A tryptophan on a short strand, flanked by acidic residues and lying beside a helical face, marks this site on a PqqD family peptide modification chaperone from Actinomycetota. The structures and binding changes described here are a model's predictions, not observations.

Target: MKTADDRAVEWVDDEAVVLNPETGDLHYLNAQAAIVYALILEHGYEGGLAEARRMFGAEKGFEGQLAELLADMVERGLLVDG

Starting antibody Fv: VH: EVQLQQSGPELVKPGASVKVSCKASGYTFTSYIIYWVKQNHGESLEWIAYIVPASGRSFYNQKFQGKATVTLDKSSSTAFMHLNSLTSEDSAVYYCARFLPVSLFWGQGTLVTVSA VL: QAVVTQESALTTSPGETVTLTCRSSTGAISKDVTVNWVQEKPDHLFSGLIGVRNYRFPGVPARFSGSLTGDKAVLTITGAQTEDEAIYFCALSHRNRWVFGGGTKLTVL

Modelled complex:
């Protein structure tokens, strides 16, 4: 898994809007989703998930939230097979 | 390895213009914002502008509106800042910086000296 | 426009814990403001240290940590080393618009 190469990303502080050029859809990422996406951009998929767990892993229910975020990013084409 | 390589120092006369370049390498240029920052004589810092390489959209600190223009060239992964109508108050070191919420890399700086 | 205030200078010794502070003239630092910490070493060498939610950037030593205490952002160096002698800036950001503090010159003797 990796971030898709041809996405237009606009960052506003710790949030983002991503354009998927294949669908024309705009995807808003709230702060948690945007930070996870940024960590994957910076560290790759496995490294980014490790950093996300270090940053948020003490929060109750984080693994479930992370799984939902990742599934949504795959569905929307923000994450693709590497 | 991530690098932001800025153009060399500029010595110019009042009223002239300069164009500072910032060549990015080692990462996906369109996934990150590029900021431009001024470091004044007293070492104080001010943001000038940022540009979104994915869209080419640029945004300015009101203080630098009309003074600075930022642009980019995706094919060379290079950002540019143009400063016009230079005065001695524009003498400073100028930096580009690559931004994400979880990382911040700085170029080495470009010294601009405006001297009569 | 907000003014961001830092100590102008601090002196510490190797092994000591030192804290650097960062305050906004507008009072409390609201949740929609992000705090970044930046280090300047000699010859204009700038490095990011701490970003959103006090995330320590890759390669930054574990002795650096950020926190928000009351109305202040705080950078803590636990067990300062001589190589930590530098100028430290905080930057408060709202909607990508940054306001930098004046910088704290840290001397390690």
């Amino acid at each position: 898994m990796k971030t898709a190469d041809d996405r237009a990303v606009e960052w506003v502080d710790d949030e983002a809007v991503v354009l998927n050029p294949e669908t024309g859809d705009l995807h808003y990422l709230n702060a948690q989703a945007a930070i996870v996406y940024a960590l994957i951009l910076e560290h790759g998929y496995e490294g980014g998930l490790a950093e996300a767990r270090r940053m948020f892993g003490a929060e109750k229910g984080f693994e479930g939230q992370l799984a939902e975020l990742l599934a949504d990013m795959v569905e929307r084409g923000l994450l693709v097979d590497g | 390895e991530v690098q932001l390589q800025q153009s060399g120092p500029e010595l110019v006369k009042p009223g002239a213009s300069v164009k500072v370049s910032c060549k990015a390498s080692g990462y996906t240029f369109t996934s990150y914002i590029i900021y431009w920052v001024k470091q004044n004589h007293g070492e104080s810092l001010e943001w000038i502008a940022y540009i979104v390489p994915a869209s080419g959209r640029s945004f300015y600190n009101q203080k630098f509106q009309g003074k600075a223009t930022v642009t980019l060239d995706k094919s060379s992964s290079t950002a540019f800042m143009h400063l016009n109508s230079l005065t001695s108050e524009d003498s400073a070191v100028y930096y580009c910086a690559r931004f994400l919420p979880v990382s911040l890399f700085w170029g080495q700086g470009t010294l601009v000296t405006v001297s009569a | 426009q907000a003014v961001v205030t830092q100590e102008s200078a601090l002196t510490t010794s190797p092994g000591e814990t030192v804290t650097l502070t960062c305050r906004s003239s507008t009072g409390a630092i609201s949740k929609d403001v992000t705090v970044n910490w930046v280090q300047e070493k000699p010859d204009h060498l700038f490095s990011g240290l701490i970003g959103v939610r006090n995330y320590r950037f890759p390669g930054v030593p574990a002795r650096f940590s950020g926190s928000l205490t009351g109305d202040k952002a705080v950078l803590t160096i636990t067990g300062a080393q001589t190589e930590d002698e530098a100028i430290y800036f905080c930057a408060l950001s709202h909607r990508n618009r940054w306001v930098f503090g004046g910088g704290t010159k840290l001397t390690v003797l």

Numbering runs sequentially along each chain. Antibody residues are always marked heavy or light, and unmarked residues, such as that tryptophan, W11, belong to the target.

The first candidate changes heavy I to D at position 33, A to Y at 54 and L to W at 100, plus light Y to S at 55. Predicted affinity falls sharply. Heavy I33 and L100 both rest against W11 in the starting design, so a carboxylate and a bulky indole may fit badly there. The model cannot place this variant reliably, which leaves the cause open.

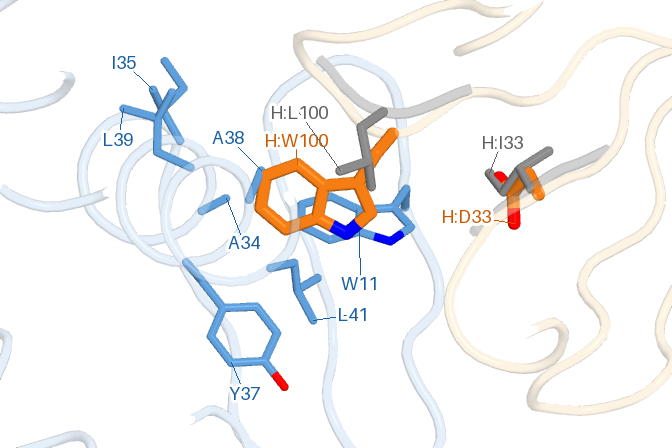
Heavy L100W and I33D overlaid on the parent's pose near W11, A38 and L41, with old side chains gray, new ones orange and target residues blue. These views use one predicted model apiece and draw its polar contacts as dashes; a bond that most other predictions lack is treated as absent in the text.

Combining heavy Y to F at position 32 with light V to W at 52, S to K at 93 and H to R at 94 weakens predicted binding. Light K93 forms a salt bridge with D13, and light W52 reaches F56. However, heavy F32 lacks the hydroxyl that bonded to E42, and packing on L39, L41 and M55 thins elsewhere, possibly outweighing those gains.

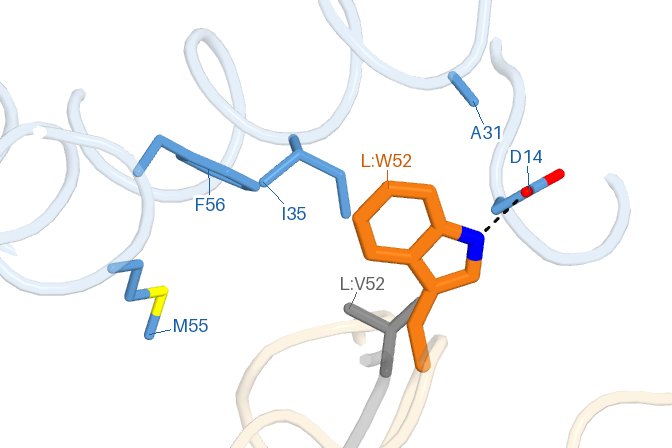
Light V52W with D14, I35 and F56.

The next candidate alters heavy A to F at position 54, F to Y at 99, L to N at 100 and V to W at 102. By the model's reckoning, it binds far more weakly than the parent sequence. No dependable pose emerges. Heavy L100 and V102 normally cover A38 and its neighbors, a greasy surface that may suit neither an amide nor a large ring.

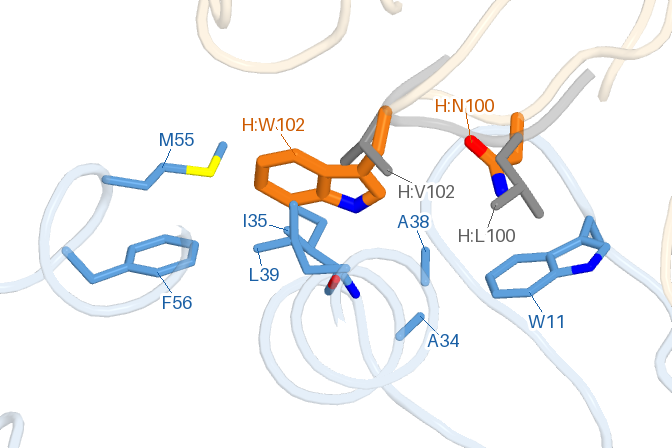
Heavy V102W and L100N overlaid on the parent's pose near W11, A38 and L39.

Heavy A to G at position 54, in CDR-H2, likely favors complex formation. Packing on A8 mostly disappears, but heavy T30 gains hydrogen bonds to the backbone of R7 and V9, and heavy F59 meets E10. Removing the methyl group plausibly lets the loops settle closer to the strand. This becomes the parent sequence.

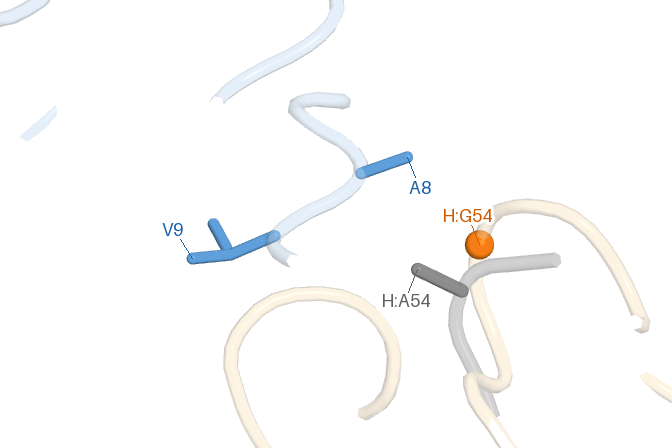
Heavy A54G beside A8 and V9.

With heavy S to V at position 31, R to N at 57 and R to L at 98, plus light Y to R at 55, computed affinity drops steeply. The pose is too uncertain to read. The replacements remove the arginines that pair with E10 and E42, along with a tyrosine that spans the helices, and any of these losses could matter.

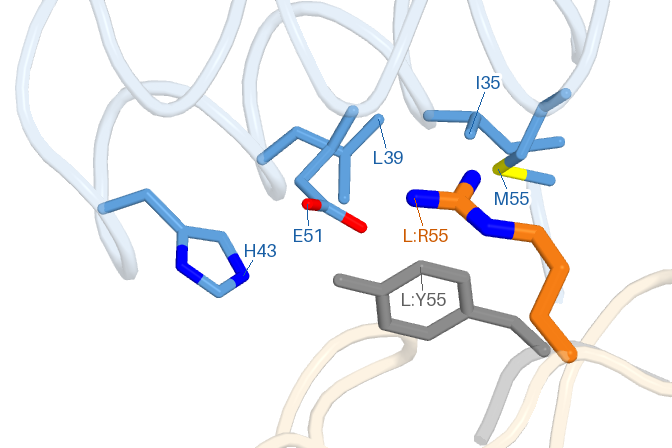
Light Y55R overlaid on the parent's pose near L39, H43, E51 and M55.

Light N to F at position 96, in CDR-L3, greatly weakens predicted binding. The asparagine hydrogen-bonds to the backbone of W11 and D13, whereas phenylalanine only lies against that stretch. Heavy S31 also loses its bond to W11, and a new salt bridge from light R95 to D13 does not compensate. Exposed strand backbone apparently needs a polar partner.

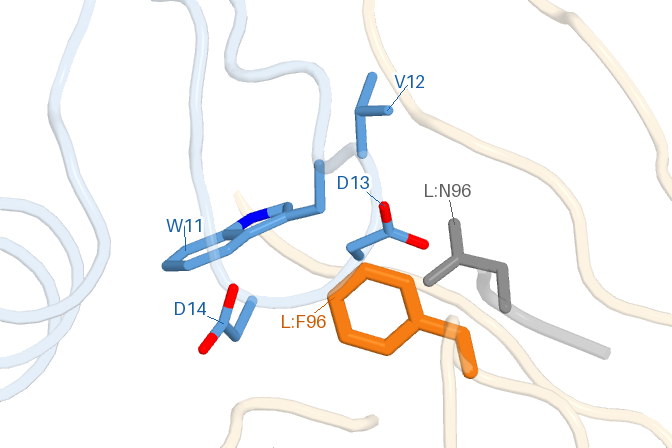
Light N96F against W11, V12 and D13.

In the model, the variant with light R to L at position 53 binds about as well as the parent sequence. Leucine gives up I35 but keeps M55 and F56, suggesting that this CDR-L2 arginine serves mainly through its hydrocarbon stem. The arginine stays.

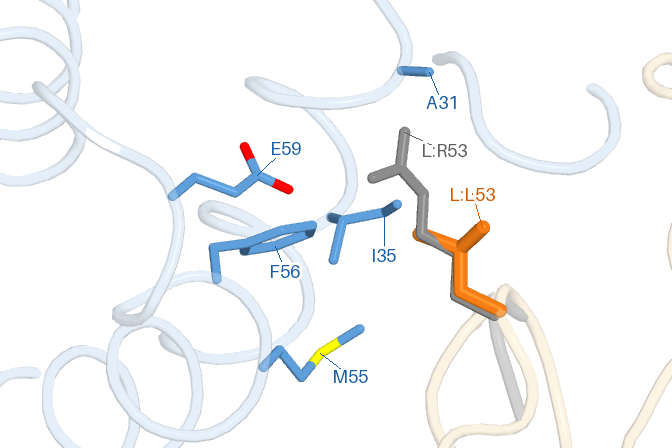
Light R53L near I35, M55 and F56.

Heavy S to H at position 31 and I to L at 33, together with light R to N at 95, likely favor association. Heavy H31 keeps the contacts with W11 and L41 and adds hydrogen bonds to the backbone of A4 and D5. Heavy L33 still packs on W11, and light N95 retains the backbone bond to D13. The histidine's longer reach is a plausible explanation, though it is not tested alone. All three carry forward.

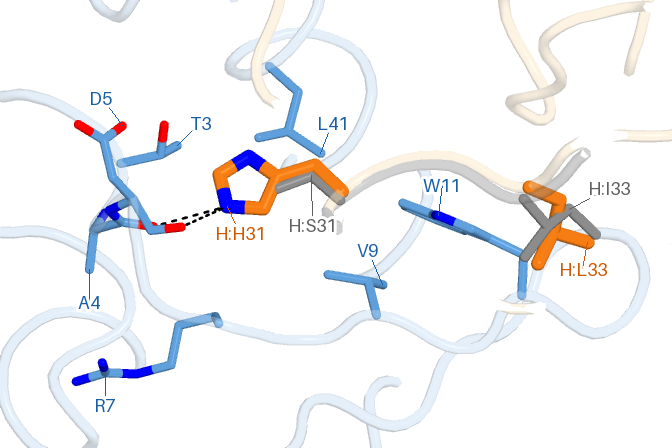
Heavy S31H and I33L with A4, D5, W11 and L41.

Heavy L to Y at position 104 lowers predicted affinity. Neither side chain makes lasting contact with the target, yet heavy L100 loses L41. The effect may be indirect, through the shape of CDR-H3.

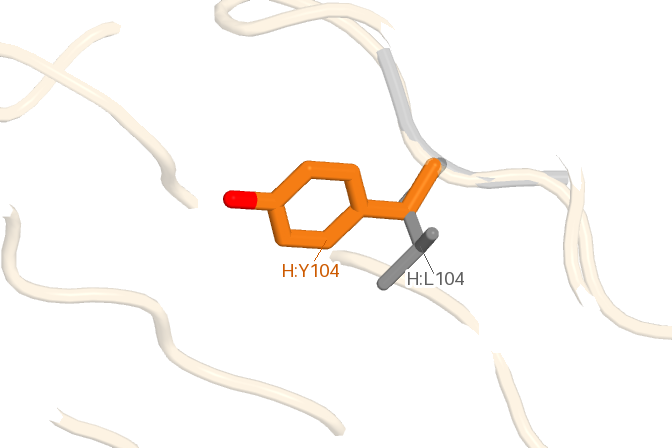
Heavy L104Y, with no target residue close enough to draw.

Light H to K at position 94 leaves modelled binding essentially unchanged. Both residues merely graze D13, so the added charge seems to find no firm partner. The parent sequence stands.

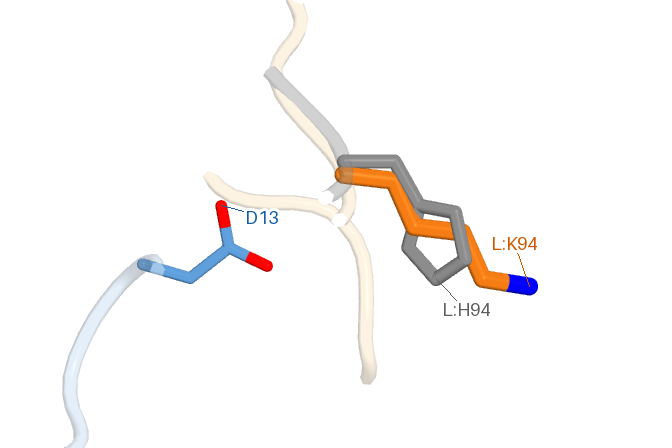
Light H94K near D13.

Another candidate carries heavy T to K at position 30 and F to P at 59, with light T to A at 34 and Y to F at 55. The model rates it a far weaker binder than the parent sequence. Heavy K30 loses the bonds to R7 and V9, and heavy H31 lets go of A4 and D5. Light F55 still covers L39 and M55 but cannot hydrogen-bond to H43 or E51. Polar anchors thus go at both ends of the site, and the blame cannot be divided.

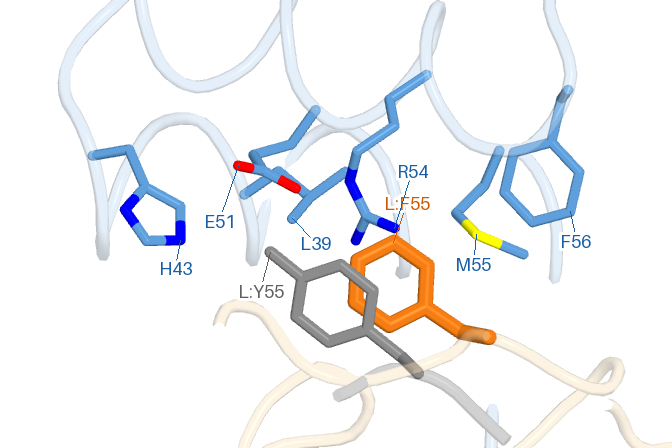
Light Y55F among L39, H43, E51 and M55.

Heavy T to S at position 30 and S to T at 103, with light D to E at 32 and V to A at 52, likely disfavor complex formation. Conservative as they look, heavy S30 drops the bonds to R7 and V9, heavy T103 loses the bond to E42, and light A52 scarcely reaches D14 and I35. A new bond from heavy S55 to E10 appears insufficient to offset these losses.

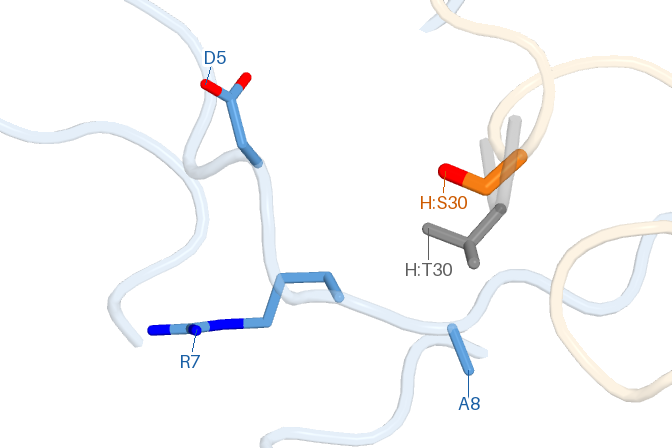
Heavy T30S near D5, R7 and A8.

Changing heavy S to T at position 55 and L to I at 100, with light K to D at 31 and H to K at 94, improves predicted affinity. Heavy I100 keeps W11, A38 and E42 but releases L41. Heavy T55 brushes A8, E10 and L19, while heavy R57 now packs on E10. Light D31 makes no stable contact, and light K94 is neutral when tried alone. These small shifts do not clearly explain the gain. The candidate becomes the parent sequence.

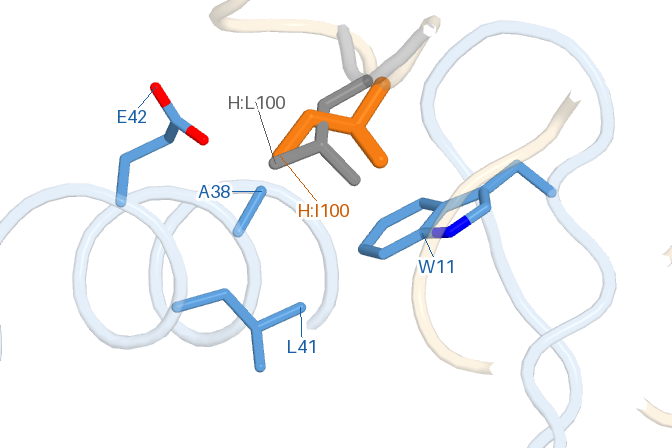
Heavy L100I with W11, A38, L41 and E42.

Heavy V to I at position 52 makes little difference to computed binding. Both side chains rest on E10, and the extra carbon finds no new partner, while heavy R57 loses its packing there. Valine is retained.

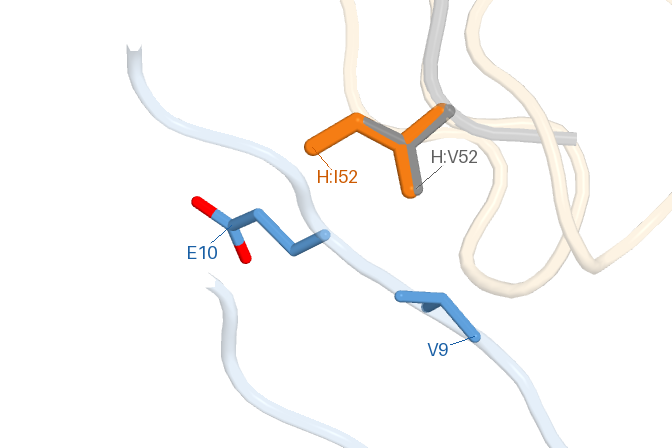
Heavy V52I beside V9 and E10.

The variant with heavy G to S at position 54 and F to L at 59, plus light Y to F at 55, is expected to bind much more weakly than the parent sequence. Heavy S54 gains contacts with A8 and V9, but light F55 again forfeits the bonds to H43 and E51. Heavy H31 loses A4, and packing on E42 thins. The missing hydroxyl is a recurring suspect, although heavy position 59 also changes both times.

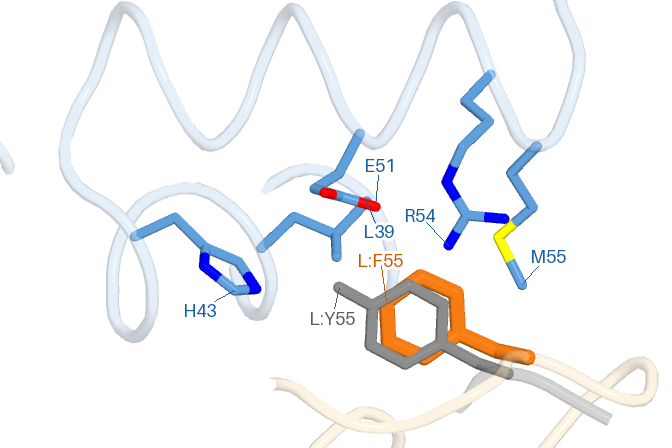
Light Y55F near L39, H43, E51 and M55.

The best design overall carries heavy S31H, I33L, A54G, S55T and L100I with light K31D, H94K and R95N. It is predicted to bind far better than the start, with a confidently modelled interface.

Final sequence: VH: EVQLQQSGPELVKPGASVKVSCKASGYTFTHYLIYWVKQNHGESLEWIAYIVPGTGRSFYNQKFQGKATVTLDKSSSTAFMHLNSLTSEDSAVYYCARFIPVSLFWGQGTLVTVSA VL: QAVVTQESALTTSPGETVTLTCRSSTGAISDDVTVNWVQEKPDHLFSGLIGVRNYRFPGVPARFSGSLTGDKAVLTITGAQTEDEAIYFCALSKNNRWVFGGGTKLTVL

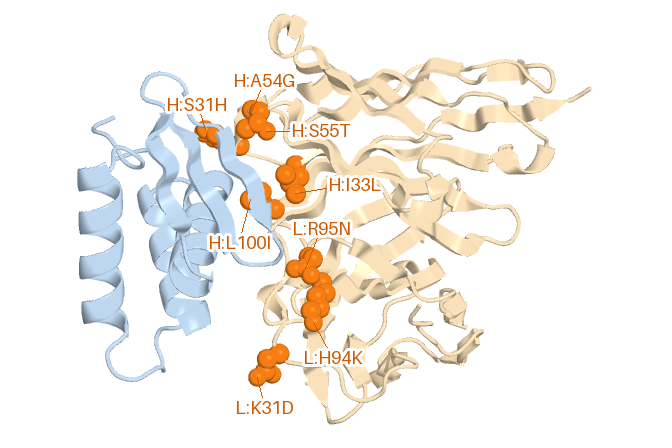
The final complex, with the target pale blue, the antibody pale orange and side chains that differ from the start as orange spheres.

The predictions favor a binder that surrounds W11 and the neighboring helix with moderate aliphatic side chains, at heavy 33, 100 and 102 and light 52, while hydrogen-bonding to the exposed backbone from A4 to D13. Heavy T30, heavy H31 and light N96 supply those bonds, and glycine at heavy 54 seems to make room. Single replacements support that glycine and asparagine most directly.

The favored designs also keep heavy R57 against E10, heavy Y32, R98 and S103 around E42, and light Y55 between H43 and E51, although evidence for these comes only from combined replacements. Light 53 appears to need nonpolar reach toward M55 and F56 more than charge. The model argues against new bulky rings in CDR-H3, trading hydrogen bonds for packing alone, and counting on extra positive charge near D13.